The target is ribosomal protein S18-alanine N-acetyltransferase from Succinimonas, or possibly one domain of it.

Target sequence: MHTVREFDFEKDQERFFNRIVWIENSCYRFPWARQVIQETLEPSPVRKCFLLLEDDSLSGISFYDTVLDEASLNKLSIIPERQGHGLGGILLREGMRILREKYGVARFFLDVRESNVPARRLYVSQGFTECGIRKNYYHAPQGYENAILMERIFPDEHDG

Starting nanobody, numbered sequentially along the chain: QVQLQESGGGLVQPGGSLRLSCAASGSISSMYTVGWYRQPPGKQREWVATITKTGAIAYADSVKGRFAISRDNAKNTVYLQMNDLKPEDTAVYYCNAYKSSFYSWGQGTQVTVSS

Computed backbone of the complex, before any changes:
């Protein structure tokens, strides 16, 4: 059973902090330090964090910056042993739904490595379209790699 | 890793103005979200203003209308223009940049508003 909900600092910090640190270390070559993770999870008008739970176990986490009706997806992580099971799509779709319903977000943005075909396919499947390229944005073994900029824009319900 | 350096702080009278700068070691992309925060004496760090990767801007209610955040892509610098300064604005001001694999703070710059 999958549940996606917003991280609640008062309810979730003690229960999930160490697990969030573990996810970060398991998913990234250069993970955030423990102190940085703690600061990022503190209440913020801009930063939003969503948990993907399988039953009571934390299997994924995502981070957004939100301002006005815009959100930028900065990180979406699924624990390695659960990747390839559609959980990234669930976390992304439900995170966007909550941002739309609770925070009035209508426009979503992200950037992704040009070579990251699985992530690009995921974003397309969730209605994102490519809207630009930032040349030489990411470090890579052969120097630099482009970022593909992607967006999903939800129209006003009375625009039709 | 990205490291940030704040500058532009100082002592100013109430009603005065200062402009703070946040520059990265090397260069920062205009695609970083950059936030300004402040830590008043004896208090916790608090959010002041943010400019996102797309250029969207938000301010804390306590500074709205007095402070203005901006970005100069040619200089890879984010600014905080602070007008009509009040004693309550006294704090160490920090900038913070966020990118998917890195989260970085600057060293801070002291702003003191006092007659």
């Amino acid at each position: 059973m999958h549940t996606v909900r917003e991280f609640d600092f008062e309810k979730d910090q003690e229960r999930f902090f160490n697990r969030i640190v573990w996810i970060e270390n398991s998913c990234y070559r250069f993970p955030w330090a423990r102190q940085v993770i703690q600061e990022t999870l503190e209440p913020s008008p801009v930063r939003k964090c969503f948990l993907l739970l399988e039953d009571d176990s934390l299997s994924g986490i995502s981070f957004y910056d939100t301002v006005l009706d815009e959100a930028s997806l900065n990180k979406l992580s699924i624990i390695p042993e659960r990747q390839g099971h559609g959980l990234g799509g669930i976390l992304l779709r439900e995170g966007m739904r909550i941002l739309r319903e609770k925070y009035g977000v209508a426009r979503f943005f992200l950037d992704v490595r040009e070579s990251n075909v699985p992530a690009r396919r995921l974003y397309v499947s969730q209605g994102f379209t490519e809207c630009g390229i930032r040349k030489n944005y990411y470090h890579a073994p052969q120097g630099y790699e482009n970022a593909i900029l992607m967006e999903r824009i939800f129209p006003d319900e009375h625009d039709g | 890793q990205v490291q940030l350096q704040e500058s532009g702080g100082g002592l100013v009278q109430p009603g005065g103005s200062l402009r703070l700068s946040c520059a990265a070691s090397g260069s920062i992309s205009s695609m970083y979200t950059v936030g300004w925060y402040r830590q008043p004496p004896g208090k916790q760090r608090e959010w002041v203003a943010t400019i996102t990767k797309t250029g969207a801007i938000a301010y804390a209610d306590s500074v709205k209308g007095r402070f203005a955040i901006s970005r100069d892509n040619a200089k890879n610098t984010v600014y905080l223009q602070m007008n009509d300064l009040k004693p309550e604005d006294t704090a160490v001001y920090y900038c913070n940049a966020y990118k998917s694999s890195f989260y970085s703070w600057g060293q801070g710059t002291q702003v003191t508003v006092s007659s």

Everything said here about structures and binding comes from computational predictions, not measurements.

## Candidate 1: S100W

The starting nanobody is the current lead. Its Ser100, in CDR3, grazes the target's Trp32, Asn74 and Lys75. Would S100W be expected to raise or lower binding?

Lower it, most likely. The candidate has no reliable predicted pose, so any explanation, such as tryptophan fitting poorly here, is tentative.

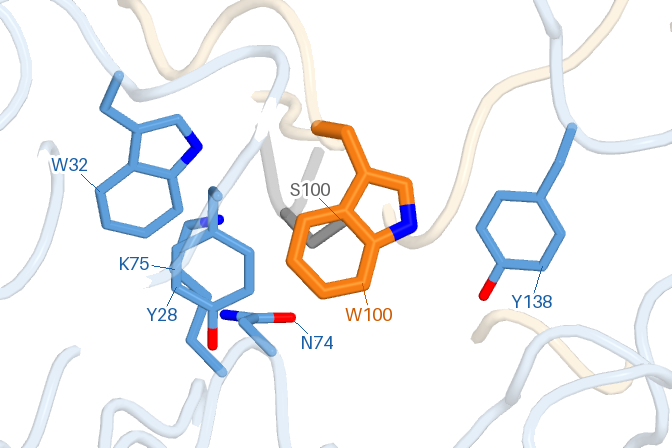
S100W near the target's Trp32, Asn74 and Lys75, with the old side chain gray, the new one orange and target residues blue. Here and below, any dashes link polar atoms that lie close in one sampled model; only those that persist from model to model count as bonds in the text.

## Candidate 2: A58R and S101K

The binder's Ala58, in CDR2, rests on the target's Val67, while Ser101, in CDR3, brushes the target's Phe30, Trp32 and Lys75. Would one anticipate a drop in predicted binding with A58R and S101K?

Yes, much weaker binding is predicted. Again the pose is uncertain. Long, positive side chains may suit these largely nonpolar surroundings poorly, but either mutation could be responsible.

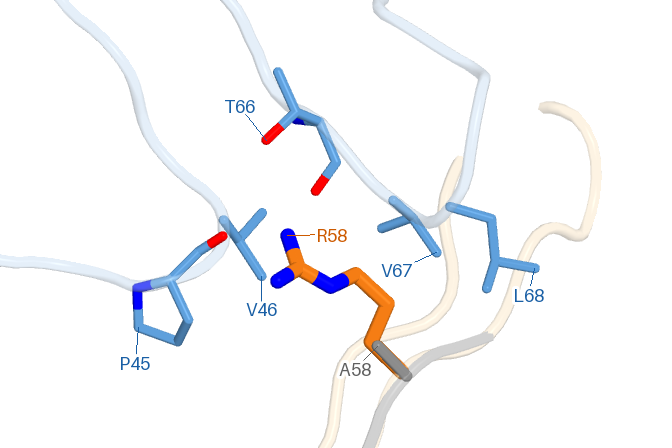
A58R laid onto the earlier design's pose, near the target's Val46, Val67 and Leu68.

## Candidate 3: T52S

Thr52, in the binder's CDR2, lies against the target's Val67. What would you expect from T52S?

Stronger binding is expected. Ser52 keeps that contact and adds a hydrogen bond to the target's Glu70, although the binder's Ala58 leaves Val67. Dropping the methyl group may let the hydroxyl turn toward the carboxylate. This becomes the current lead.

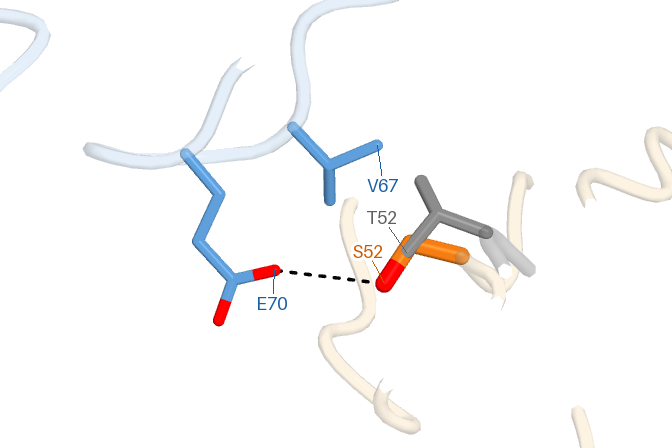
T52S with the target's Val67 and Glu70.

## Candidate 4: S52L and Y103R

The binder's Ser52 meets the target's Val67 and Glu70, and Tyr103, in CDR3, lies on the target's helical Val36 and Glu39. Would S52L with Y103R raise or lower predicted binding?

Lower it, most likely. Leu52 packs against the target's Asp65 and Val67 but cannot hydrogen-bond to Glu70. Arg103 touches the target's Val36 and hydrogen-bonds to Thr40, yet sits near the like-charged Arg47. Both the lost bond and repulsion could contribute.

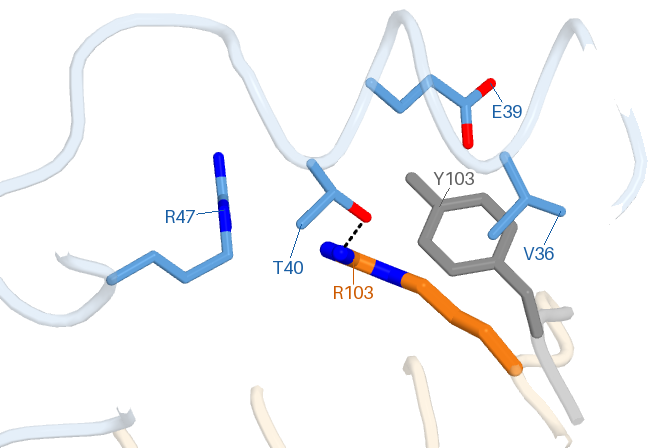
Y103R among the target's Val36, Glu39, Thr40 and Arg47.

## Candidate 5: S30M, K53H and S100Y

The binder's Ser30, in CDR1, has no stable contact. Lys53, in CDR2, touches the target's Ser72 and forms a salt bridge with Asp111, and Ser100 makes a backbone hydrogen bond to the target's Trp32. Should S30M, K53H and S100Y together weaken predicted binding?

No, comparable binding is predicted. His53 trades the salt bridge for packing on the target's Phe109, while Met30 and Tyr100 only skim the target's Arg134 and Trp32, respectively. Gains and losses may cancel, and the current lead stays.

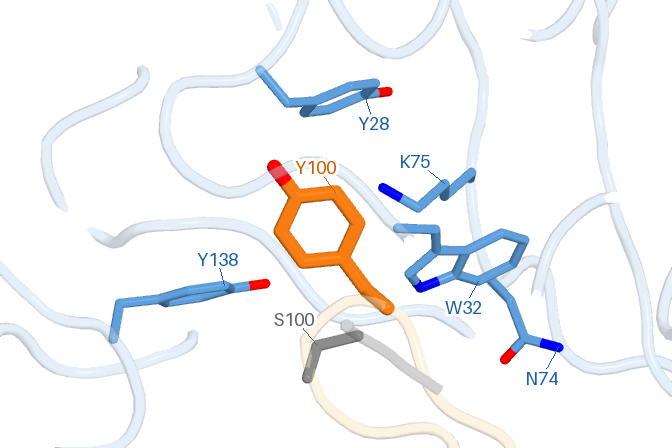
S100Y near the target's Trp32, Asn74 and Lys75.

## Candidate 6: Y103R

The binder's Tyr103 rests on the target's Val36 and Glu39. What would you expect from Y103R alone?

Weaker binding is expected. Arg103 holds no lasting contact, so it seems to give up the ring's packing for nothing. This mutation could therefore account for candidate 4's decline without any help from S52L.

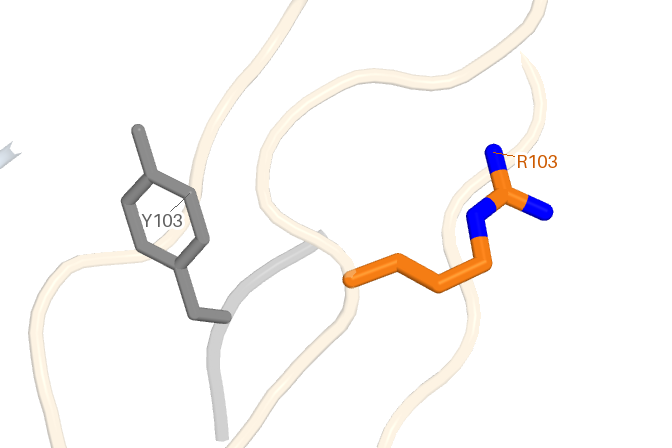
Y103R, with the old binder laid onto the new pose and no target residue close enough to draw.

## Candidate 7: M31L, A56R and Y103N

The binder's Met31, in CDR1, has no stable contact in the current lead. Ala56, in CDR2, touches the target's Val67, and Tyr103 meets the target's Val36 and Glu39. Would M31L, A56R and Y103N be expected to raise or lower binding?

Raise it, most likely. Arg56 packs on the target's Leu68 and forms salt bridges with Asp69 and Glu70, an acidic pair that plausibly offsets the nearby Arg107. Asn103 sits against the target's Trp32 and Val36 and hydrogen-bonds to Thr40. Leu31 stays unengaged, and the binder's Thr33 loses its hydrogen bond to the target's Asp65. No single mutation can claim the gain, and all three enter the current lead.

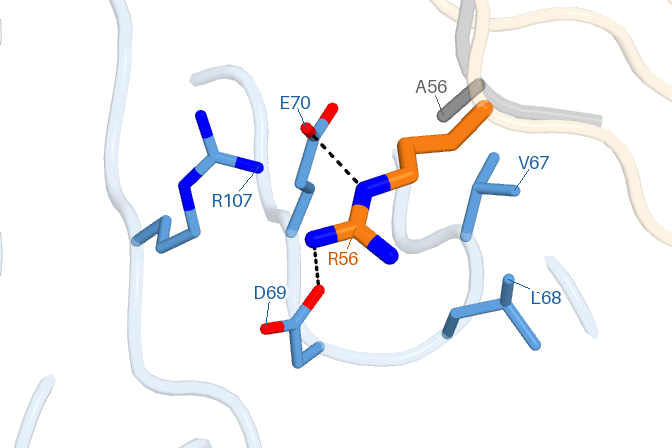
A56R beside the target's Leu68, Asp69, Glu70 and Arg107.

## Candidate 8: S27Q and K99N

The binder's Ser27, in CDR1, hydrogen-bonds to the target's Tyr144. Lys99, in CDR3, forms a salt bridge with the target's Asp111, packs on Tyr137 and makes a backbone hydrogen bond to Trp32. Would one anticipate poorer predicted binding with S27Q and K99N?

Yes, weaker binding is predicted. Gln27 makes no persistent contact, and Asn99 offers only a hydrogen bond to the target's Tyr137. Losing lysine's reach and charge may matter, though the two mutations are not separated.

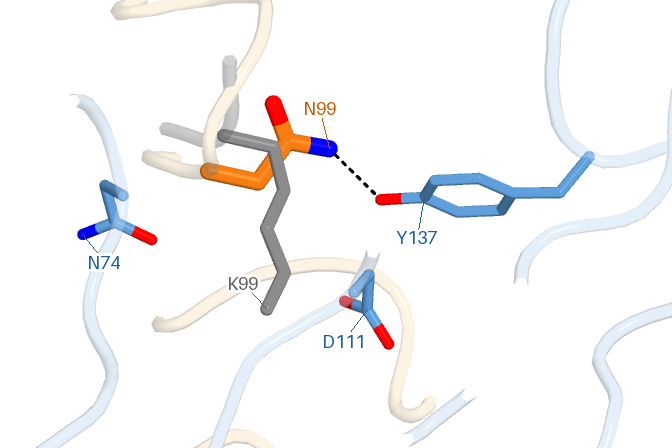
K99N with the target's Asn74, Asp111 and Tyr137.

## Candidate 9: T33S, I57F and N103L

The binder's Thr33, in CDR1, packs against the target's Asp65, and Ile57, in CDR2, grazes the target's Val67 and Leu68. Asn103 touches the target's Trp32 and Val36 and hydrogen-bonds to Thr40. What would you expect from T33S, I57F and N103L?

Much weaker binding is expected. Ser33 and Phe57 make only glancing contacts, and Leu103, whose side chain cannot hydrogen-bond, disengages. New hydrogen bonds elsewhere apparently fail to make up for the losses at positions 33 and 103.

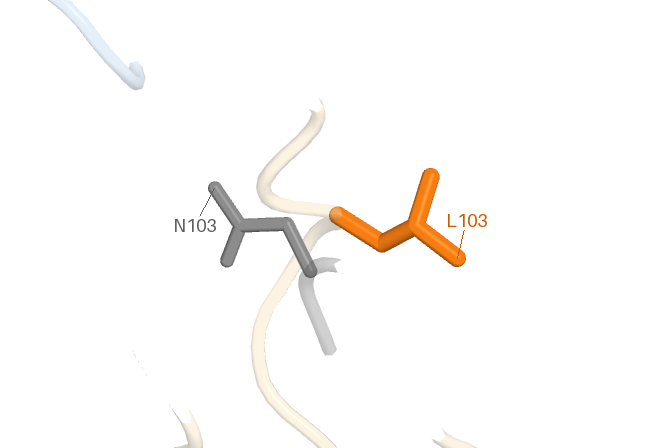
N103L, with the old binder laid onto the new pose and no target residue near enough to draw.

## Candidate 10: S101A

In the current lead, Ser101 lies against the target's Tyr138. Would S101A raise or lower predicted binding?

Lower it, most likely. Ala101 leaves Tyr138 and makes a backbone hydrogen bond to the target's Trp32, while the binder's Thr33 regains its bond to the target's Asp65. These contacts do not clearly explain the decline.

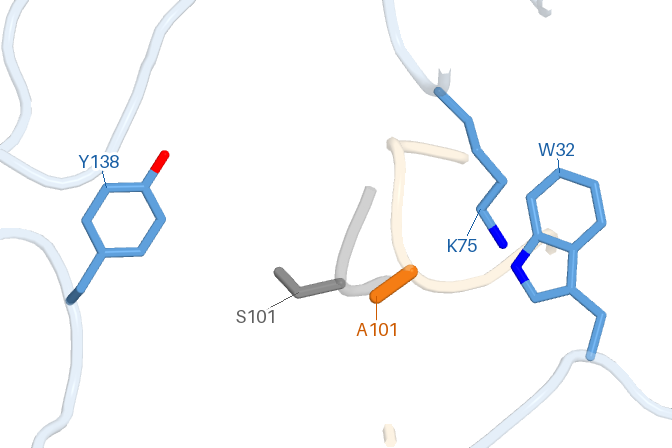
S101A near the target's Trp32, Lys75 and Tyr138.

## Candidate 11: F102G

Phe102, in the binder's CDR3, only brushes the target's Trp32. Should F102G weaken predicted binding?

No, comparable binding is predicted. Gly102 skims the target's Trp32 and Val36, suggesting that the ring contributed little. The binder's Lys53 and Arg56 lose salt bridges to the target's Asp111 and Glu70, respectively, with no evident net cost. The current lead is kept.

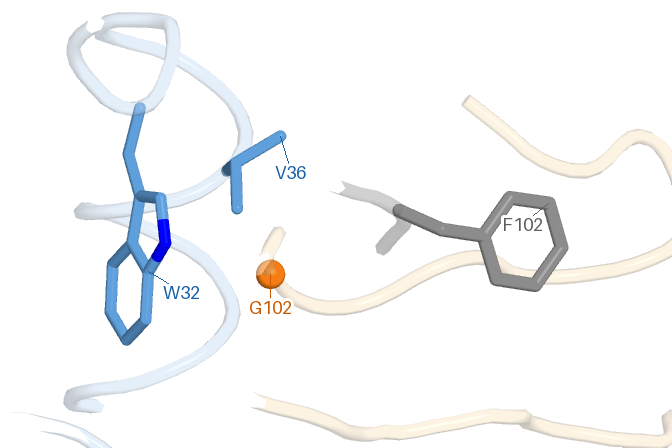
F102G near the target's Trp32 and Val36, with the old binder laid onto the new pose.

## Candidate 12: I28D

Ile28, in the binder's CDR1, makes slight contact with the target's Tyr137. What would you expect from I28D?

Weaker binding is expected. Asp28 gains a salt bridge to the target's Arg134, but the binder's Arg56 loses its bridge to the target's Glu70. One new charge pair need not improve the whole interface.

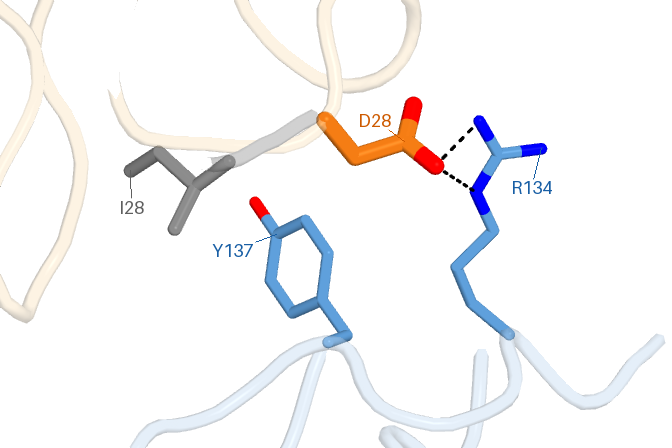
I28D near the target's Arg134 and Tyr137, with the old binder laid onto the new pose.

## Candidate 13: I28D and K53R

The binder's Ile28 grazes the target's Tyr137, and Lys53 pairs with the target's Asp111. Would I28D with K53R be expected to raise or lower binding?

Raise it, most likely, and by a lot. Asp28 bridges to the target's Arg134 and now also packs on Tyr137, with a backbone hydrogen bond to it. Arg53 keeps the salt bridge and adds packing on the target's Phe109, which its flat guanidinium group may favor. Only K53R separates this from candidate 12, so it makes the difference when Asp28 is present, though it is never tried alone. Both mutations join the current lead.

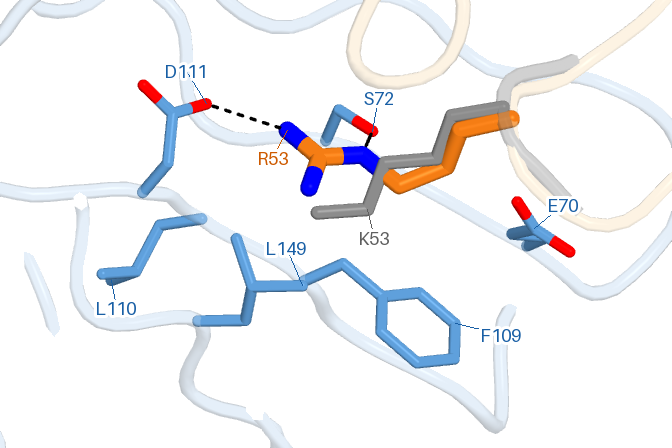
K53R among the target's Glu70, Ser72, Phe109 and Asp111.

## Candidate 14: S30G, L31G and R53S

The binder's Ser30 brushes the target's Arg134. Leu31 now nestles among the target's Asp111, Arg134, Tyr137 and Leu149, and Arg53 engages the target's Phe109 and Asp111. Would one anticipate poorer predicted binding with S30G, L31G and R53S?

Yes, far weaker binding is predicted. Gly30 has no stable contact, Gly31 makes only a backbone hydrogen bond to the target's Tyr137, and Ser53 hardly reaches the target. The binder's Asp28 also loses its salt bridge, and Ser52 its hydrogen bond. Removing so much side chain probably loosens the neighboring contacts too.

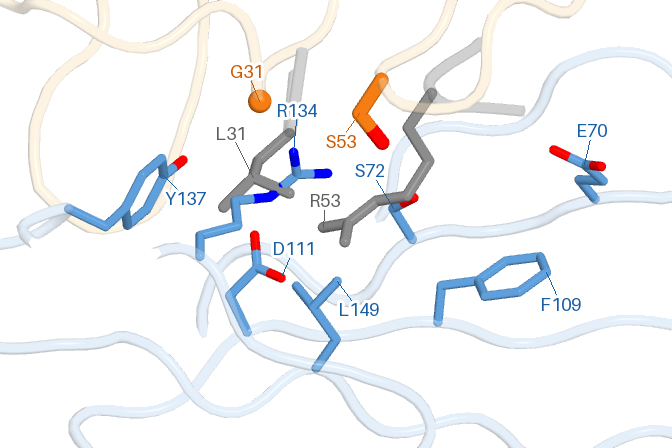
L31G and R53S near the target's Phe109, Asp111, Arg134, Tyr137 and Leu149.

## Candidate 15: L31M, R56F and I57T

The binder's Leu31 sits among the target's Asp111, Arg134, Tyr137 and Leu149. Arg56 packs on the target's Val67, Glu70 and Arg107 and bridges to Asp69, while Ile57 skims the target's Val67 and Leu68. What would you expect from L31M, R56F and I57T?

Much weaker binding is expected. Met31 keeps most of leucine's contacts, and Thr57 stays peripheral. Phe56 packs on the target's Val67, Leu68 and Arg107 but cannot form the salt bridge, a plausible though unisolated cause. The binder's Arg53 also leaves the target's Phe109.

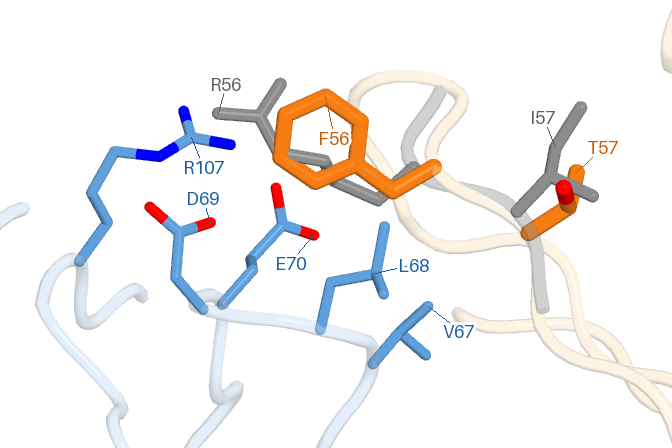
R56F and I57T beside the target's Val67, Leu68, Asp69, Glu70 and Arg107.

## What the predictions favor

The best design is candidate 13, carrying I28D, M31L, T52S, K53R, A56R and Y103N. It has a confidently modelled interface and is predicted to bind far better than the starting nanobody.

Final sequence: QVQLQESGGGLVQPGGSLRLSCAASGSDSSLYTVGWYRQPPGKQREWVATISRTGRIAYADSVKGRFAISRDNAKNTVYLQMNDLKPEDTAVYYCNAYKSSFNSWGQGTQVTVSS

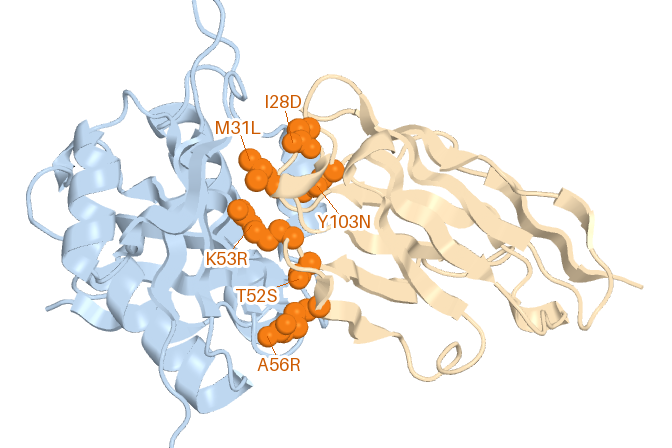
The whole final complex, with the target pale blue, the binder pale orange and side chains that differ from the start as orange spheres.

The predictions favor complementary charges backed by packing. The binder's Arg53 and Lys99 pair with the target's Asp111, and Arg56 with the target's Asp69. The binder's Asp28 pairs with the target's Arg134, but is favored only alongside Arg53.

Small polar side chains suit binder positions 33, 52, 54 and 103: Thr33 hydrogen-bonds to the target's Asp65, Ser52 and Thr54 to Glu70, and Asn103 to Thr40. For packing, the binder's Leu31 lies by the target's Tyr137 and Leu149, while its Trp47, Thr50 and Tyr98 gather around the target's Val46.

As single mutations, tryptophan at binder position 100, alanine at 101 and arginine at 103 are disfavored, whereas the ring at 102 appears dispensable. Evidence from combined mutations also argues against stripping the side chains at 31 and 53, removing the charge at 56 or 99, or introducing long, positive side chains at 58 and 101 together.